# Fitting a helical minibinder to an HxlR-type protein

How does a binder find one well-defined fit on a surface made largely of leucine, alanine, valine and proline? Such side chains reward burial but offer few hydrogen bonds to set a partner's orientation. This site on a bacterial HTH hxlR-type domain-containing protein poses that problem for a three-helix, 75-residue minibinder.

Target sequence: MSSLPCPAYRVLRLLAGKWKPAILFHLRAQTLRFGDLRRSLPEVSQKVLTAQLKELESDGVIIRTLYPDVPPRVEYSLSPLGVALIPLLQQMHDFALSHGDLLALSEAEAARADPHPAERR

Starting binder: PSLAELQAEVEKAQAELIKQFRKWLEMILEEAKKHGGELTEEQLEKFFHTPEDMEQFKKFMKALAKHVKAVAALQ

This is the structural model for those sequences.
């Protein structure tokens, strides 16, 4: 039943996740601070956004950089892996538009894995 | 290598990545059709352990790694 997540499943979960594609989409254009991401994703609570960013950083998809400003400034940017995922996100979007039933399944799985979801805009 | 050559390599690697990813998505769709158009998590996990999916997934991951390397070289 609950076999260990295989690499294929982990990739699908990342790409079909509710907030992670939206975060990556906004970072594709520029490096952003936490507040910038909050403004771009106003429906996401601060707690949820923080958790999502930590997971993306842990997976090596984004880079969190602390600058020694006064006060200190934290910025987020895409890693090379994050940049490489952007065209995959576009293909997932196009695929979902062509095969709506599969998208509905992905949303159910994403909701189970991430309890505070909303669709990528 | 020149900037133009690095950019060309990124574009080439991206095209190959998209090709292999689309093939993989199409295999998942065909499996879903066998189950009435939907896959449970259990059915999807079982499908991911088939030899056919594992081979295509390897091609996809190799293309992804190549694309990541090309992006890193450009940066």

All structures and outcomes here are computed, and none is measured. Each design applies its changes to the parent, the best binder so far. Residues belong to the binder unless labelled as the target's.

## The central patch and its rim

There is reason to expect that p.Leu17Asn weakens binding. Leu17, on helix 1, rests against target Leu88, whereas the asparagine design finds no reliable pose. In this arrangement, an amide probably makes a poor neighbour for leucine. The starting binder remains the parent.

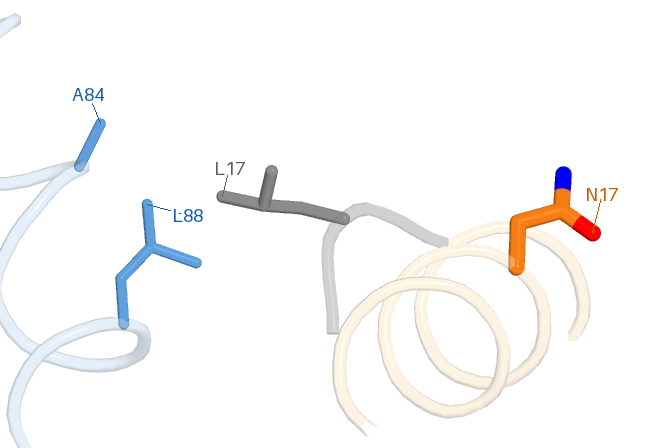
The p.Leu17Asn change is overlaid on the parent's pose, with the old side chain gray, the new one orange, and target Ala84 and Leu88 blue. Here and below, any dashes link polar atoms that lie close in one sampled model; only those that persist from model to model count as bonds in the text.

I'd call p.Leu17Ala/p.Trp24Phe/p.Phe48Leu/p.His67Phe a predicted winner for binding. Ala17 only grazes target Leu88, while Phe24 keeps tryptophan's contacts with target Ala8 and Leu12. On helix 2, Leu48 retains target Cys6, Ala8 and Tyr9 but loses Leu12. On helix 3, Phe67 reaches target Pro87 as well as Ala84. No single change can take the credit, and all four enter the new parent.

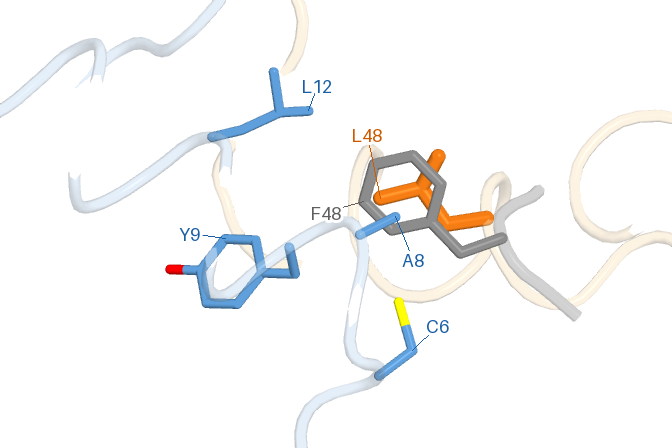
The p.Phe48Leu change sits among target Cys6, Ala8, Tyr9 and Leu12.

With p.Ala17Asn/p.Glu38Ser/p.Leu48Phe/p.Phe67His, the binder is predicted to bind about as before. Its pose differs, however. Asn17 meets target Pro7, Phe48 loses its position's steady contacts, and His67 moves to target Ala22. Loop residue 38 brushes target residues 101–104, where it previously brushed only Asp101. Similar outcomes can hide different interfaces, and the parent stays.

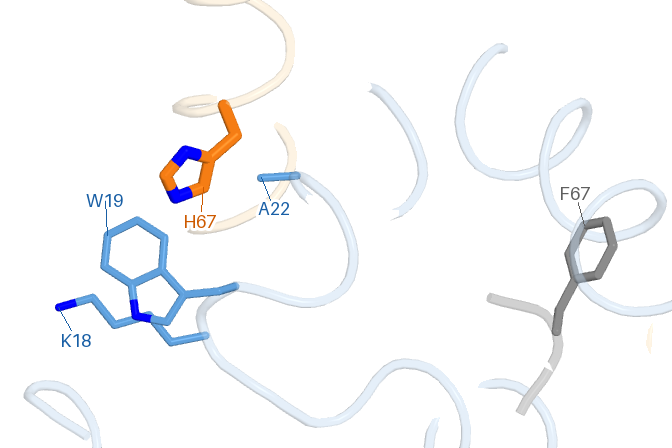
The p.Phe67His change appears near target Lys18, Trp19 and Ala22, with the parent overlaid on the new pose.

The design with p.Phe67His alone is a better predicted binder than the parent, and replaces it. Histidine keeps target Ala84 and gives up Pro87, while elsewhere Glu38 gains target Leu102 and Leu44 gains target Leu105. The smaller, more polar ring may let the binder settle more favorably.

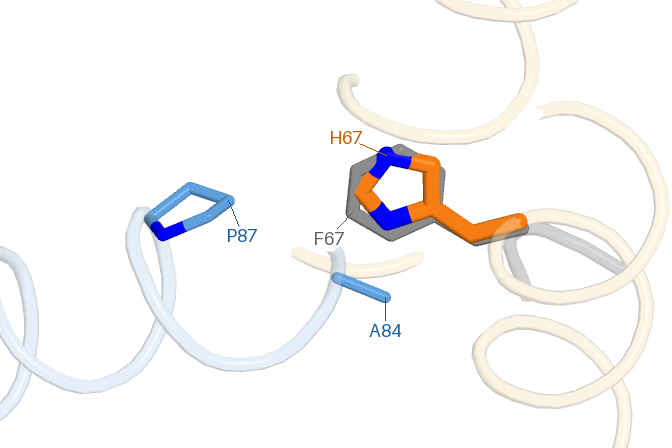
The p.Phe67His change lies beside target Ala84 and Pro87.

## Aromatic side chains between the target's helices

When p.Phe60Ile enters the parent, predicted binding declines sharply. Phe60, on helix 3, leans on target Leu88, and with isoleucine no dependable pose emerges. Both are hydrophobic, so the ring's reach or shape probably matters.

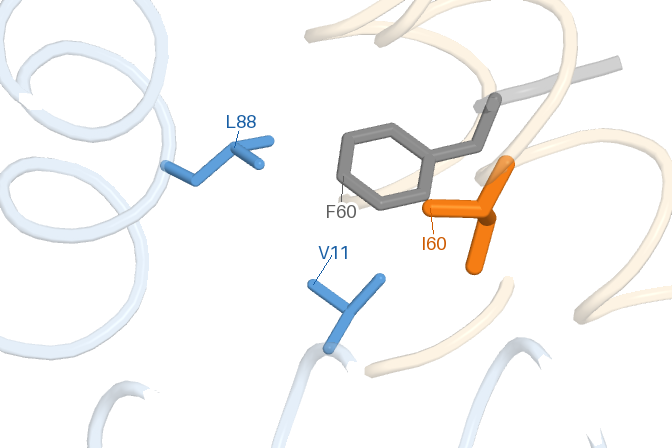
The p.Phe60Ile change is shown with target Val11 and Leu88.

With p.Phe24Trp, computed binding goes up substantially. In this parent, Phe24 contacts only target Leu12, while tryptophan spans target Ala8, Val11 and Leu12. The broader indole seems to cover this nonpolar patch better, even though the recently gained contacts with target Leu102 and Leu105 disappear. This design becomes the parent.

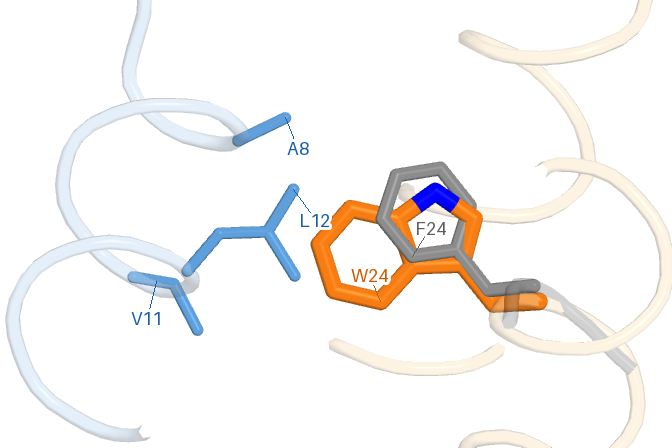
The p.Phe24Trp change faces target Ala8, Val11 and Leu12.

There is reason to expect much weaker binding from p.Phe60Met. Methionine loses the ring's contact with target Leu88 and finds no steady replacement, although Leu64 gains target Ala84. A flexible chain apparently cannot stand in for the ring either, so Phe60 stays.

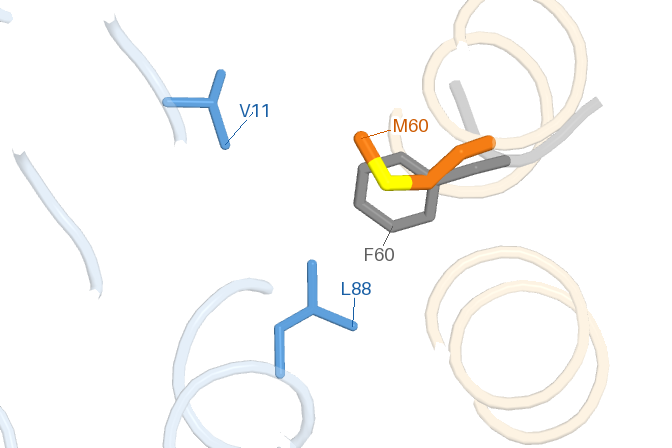
The p.Phe60Met change is drawn with target Val11 and Leu88.

## Along the helical faces

I'd call p.Gln14Ile/p.Ile18Leu/p.Leu25Ala/p.Glu38Asp a heavy loser in predicted binding. In the parent, Gln14 and Ile18 meet target Pro87, Ile18 also meets target Gln91, Leu25 covers target Met92 and Phe95, and Glu38 touches target Ala104. The new design cannot be placed reliably. Trimming Leu25 could leave a gap, but the effects are not separable here.

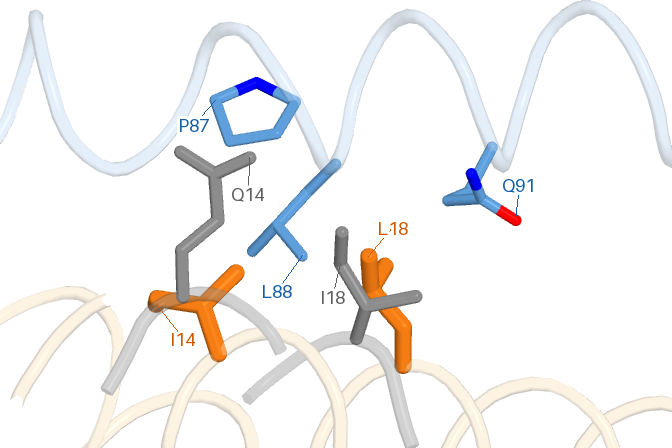
The p.Ile18Leu/p.Gln14Ile changes are overlaid on the parent's pose near target Pro87, Leu88 and Gln91.

Given p.Leu29Glu, the binder is expected to bind far less readily. Leu29, on helix 1, lies against target Phe95 and His99, and glutamate leaves the pose uncertain. The likely cost is stripping water from a carboxylate to press it against those rings.

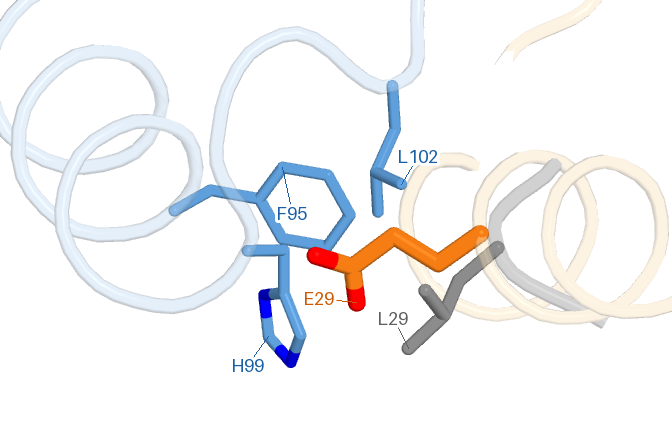
The p.Leu29Glu change is overlaid on the parent's pose beside target Phe95, His99 and Leu102.

The p.Gly37Trp/p.Glu41Ile/p.Leu44Tyr/p.Phe57Leu design is a far worse predicted binder than the parent, with no trustworthy pose. Gly37 has no steady target contact in the parent, but Glu41 hydrogen-bonds to target Tyr9, Leu44 touches target Tyr9 and Leu12, and Phe57 covers target Pro7, Ala8 and Val11. Isoleucine's side chain cannot make that hydrogen bond, though any of these changes might contribute.

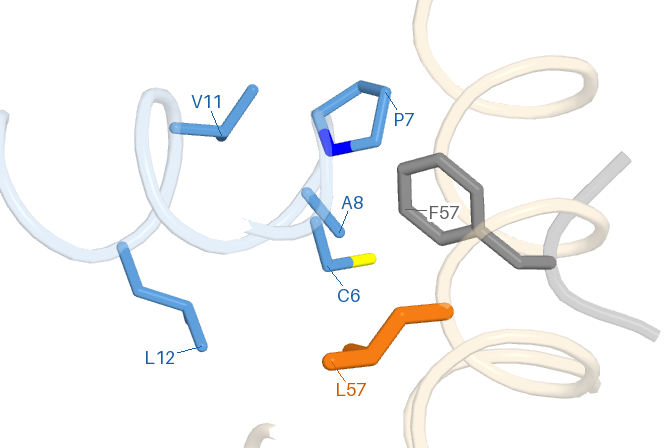
The p.Phe57Leu change appears with target Cys6, Pro7, Ala8, Val11 and Leu12.

When p.Lys33Leu/p.Leu48Phe/p.Gln56Ala/p.His67Asn is introduced, modelled binding falls steeply. The pose changes too: residue 48 leaves target Cys6, Ala8, Tyr9 and Leu12 for Leu102, and residue 67 trades target Ala84 for Leu88 and a hydrogen bond to Gln91. From positions that had no steady partners, Leu33 meets target Pro5 and Ala56 skims target Phe95 and His99. These new contacts apparently do not make up for the old fit.

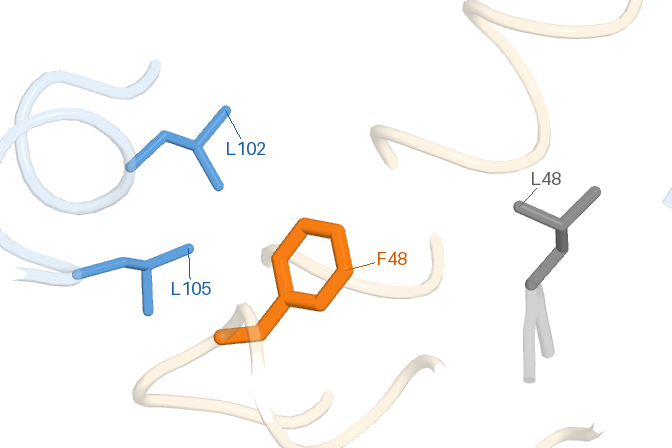
The p.Leu48Phe change appears near target Leu102 and Leu105, with the parent overlaid on the new pose.

With p.Phe21Asp/p.Glu38Val/p.Phe57Ser/p.His67Tyr, predicted binding goes far down, and no convincing pose remains. In the parent, Phe21 nestles among target Leu15, Leu88, Gln91 and Met92, while Phe57 covers the patch around target Ala8. Swapping both rings for small polar groups is a plausible cause, though the changes facing target Ala104 and Ala84 may share the blame.

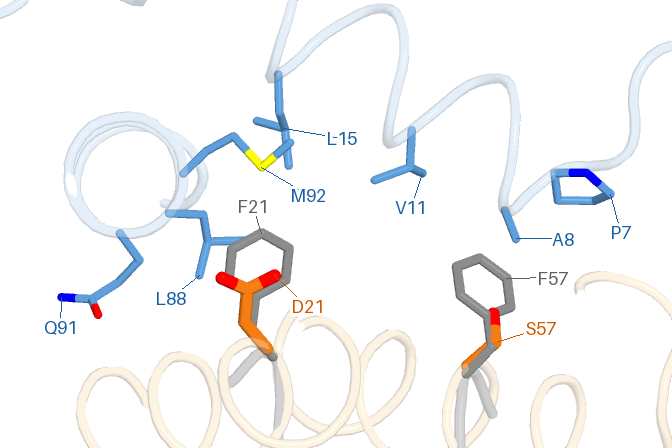
The p.Phe21Asp/p.Phe57Ser changes are overlaid on the parent's pose among target Pro7, Ala8, Val11, Leu15, Leu88, Gln91 and Met92.

## The outer edges and the loop

There is reason to expect that p.Glu55Lys makes binding neither stronger nor weaker. Neither side chain at this helix 3 position steadily touches the target, which probably explains why reversing the charge matters so little. The parent keeps Glu55.

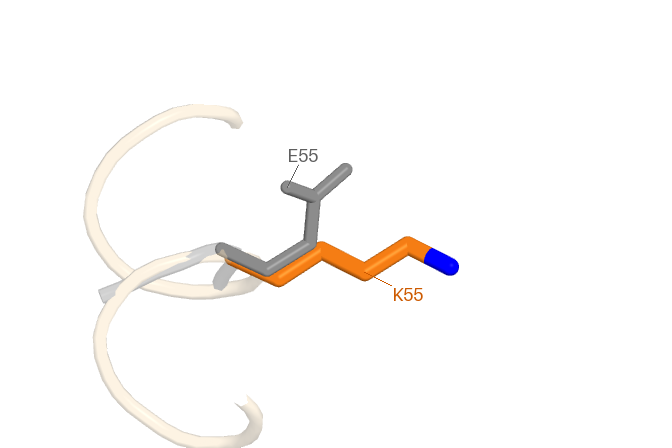
The p.Glu55Lys change is shown with no target residue close enough to draw.

I'd call p.Asp53Ser neutral for predicted binding. Residue 53, also on helix 3, has no lasting target contact in either form. Elsewhere, Leu44 gains target Leu105, Leu64 gains target Ala84, and Trp24 loses target Val11. The change is not carried forward.

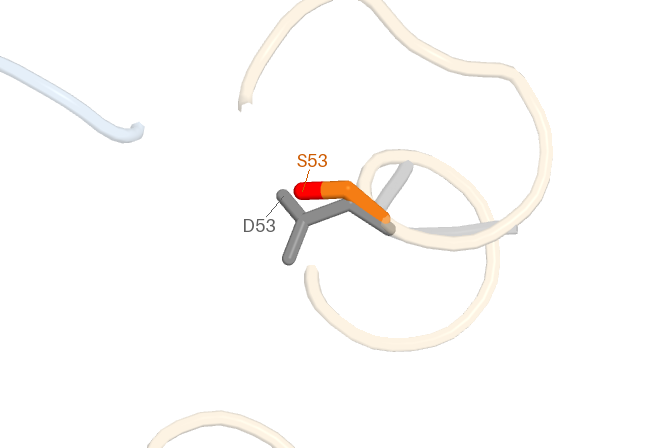
The p.Asp53Ser change has no target residue within drawing range.

Carrying p.Glu45Leu, the binder is predicted to bind much as before. Glu45, on helix 2, hydrogen-bonds to target Ser2 and rests on target Tyr9. Leucine keeps only the tyrosine contact, suggesting that the hydrogen bond is dispensable. The parent is unchanged.

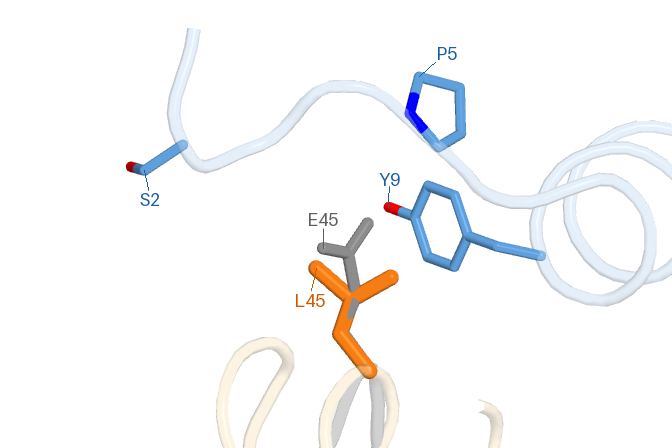
The p.Glu45Leu change lies near target Ser2, Pro5 and Tyr9.

The p.Gln14Ile design is a much worse computed binder than the parent. Gln14 lies against target Pro87, and isoleucine yields no settled pose, as in the earlier combination containing it. The contacts do not explain so large an effect.

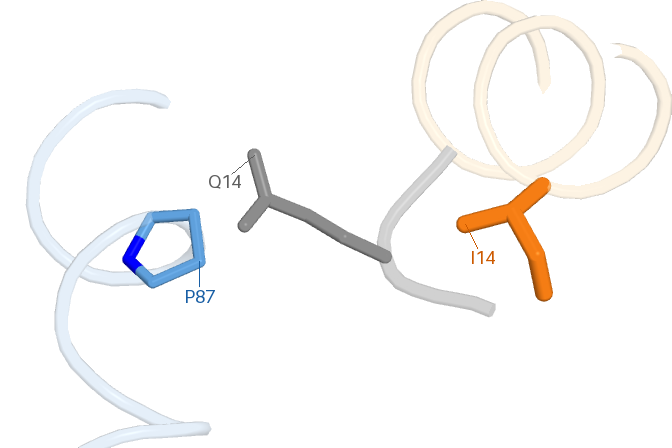
The p.Gln14Ile change is overlaid on the parent's pose beside target Pro87.

When p.Glu45Trp enters the parent, expected binding drops sharply. Tryptophan touches target Pro5 but loses both Ser2 and Tyr9. Since leucine gives up target Ser2 without apparent cost, the indole's bulk or the lost tyrosine contact is the likelier problem.

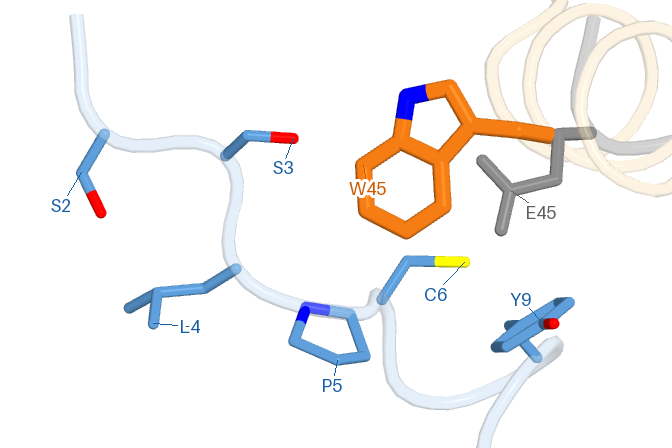
The p.Glu45Trp change is shown with target Ser2 through Cys6 and Tyr9.

With p.Gly37Val, modelled binding goes down a long way. Gly37 has no steady target partner, yet the valine design lacks a reliable pose, so contacts offer no explanation. The loop between helices 1 and 2 may need backbone angles that glycine adopts most easily.

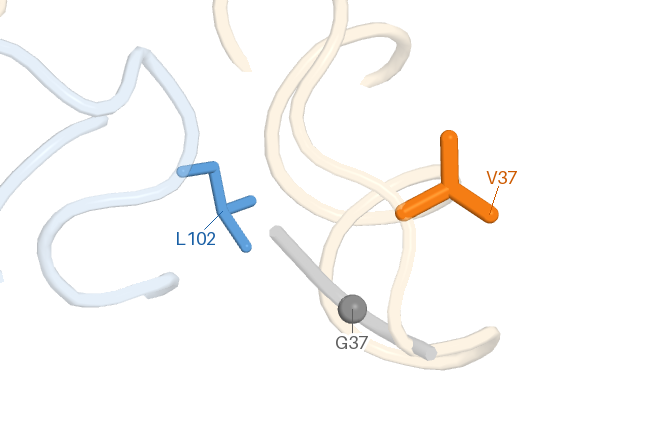
The p.Gly37Val change is overlaid on the parent's pose near target Leu102.

There is reason to expect that p.Leu29Thr/p.Gly37Arg/p.His49Leu/p.Leu64Met greatly weakens binding. In the parent, Leu29 meets target Phe95 and His99, His49 meets target Cys6, and Leu64 only brushes the target helix around Ala84. The new design has no clear pose. Positions 29 and 37 are suspects, given their sensitivity to single changes, but neither is isolated here.

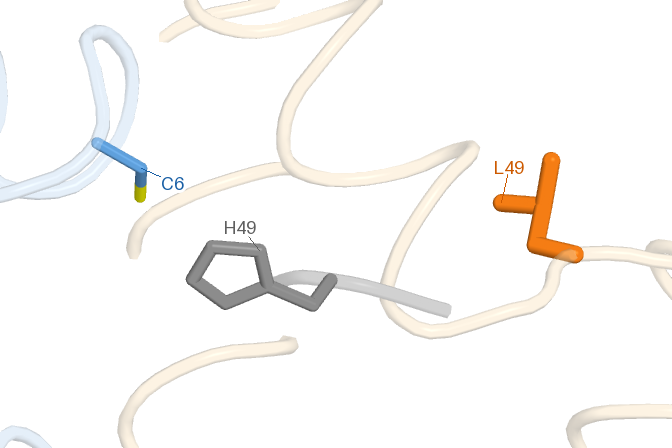
The p.His49Leu change is overlaid on the parent's pose beside target Cys6.

## The whole interface

The best design overall is the parent produced by p.Phe24Trp: PSLAELQAEVEKAQAEAIKQFRKWLEMILEEAKKHGGELTEEQLEKFLHTPEDMEQFKKFMKALAKHVKAVAALQ

It has a confidently modelled interface and is predicted to bind far better than the starting binder. With Trp24 and His67 both restored, the net difference is just p.Leu17Ala/p.Phe48Leu. Neither of these is tried alone, so the credit belongs to the pair.

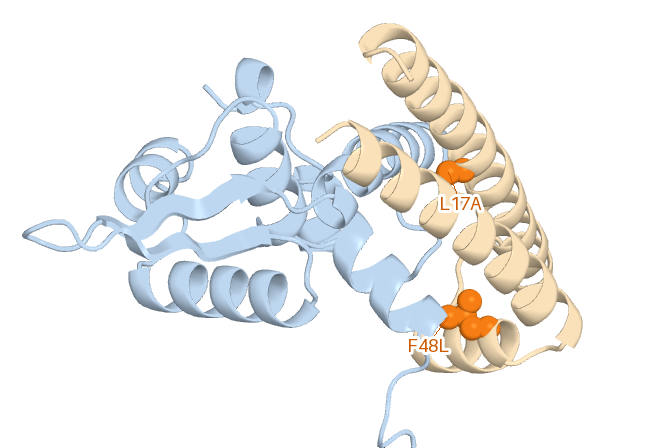
The whole final complex shows the target in pale blue, the binder in pale orange, and the p.Leu17Ala/p.Phe48Leu side chains as orange spheres.

The predictions favor a nonpolar face with carefully sized side chains. Single changes support tryptophan at 24 over target Ala8, Val11 and Leu12, phenylalanine at 60 against target Leu88, and leucine at 29 beside target Phe95 and His99. Phe21, Leu25 and Phe57 also appear to carry the interface, though that evidence comes from contacts and combined changes. At 17 and 48, the smaller pairing of alanine and leucine is preferred.

Around that face, the predictions favor Gln14, His67 and a glycine at loop position 37. The model also retains hydrogen bonds from Arg22 to target Gln91 and from Glu41 to target Tyr9. Positions 53 and 55 tolerate the polar swaps tried, and 45 accepts glutamate or leucine. The predictions argue against putting charge into the nonpolar face, replacing the ring at 60, placing a bulky ring at 45, or assuming that a greasier rim will bind better.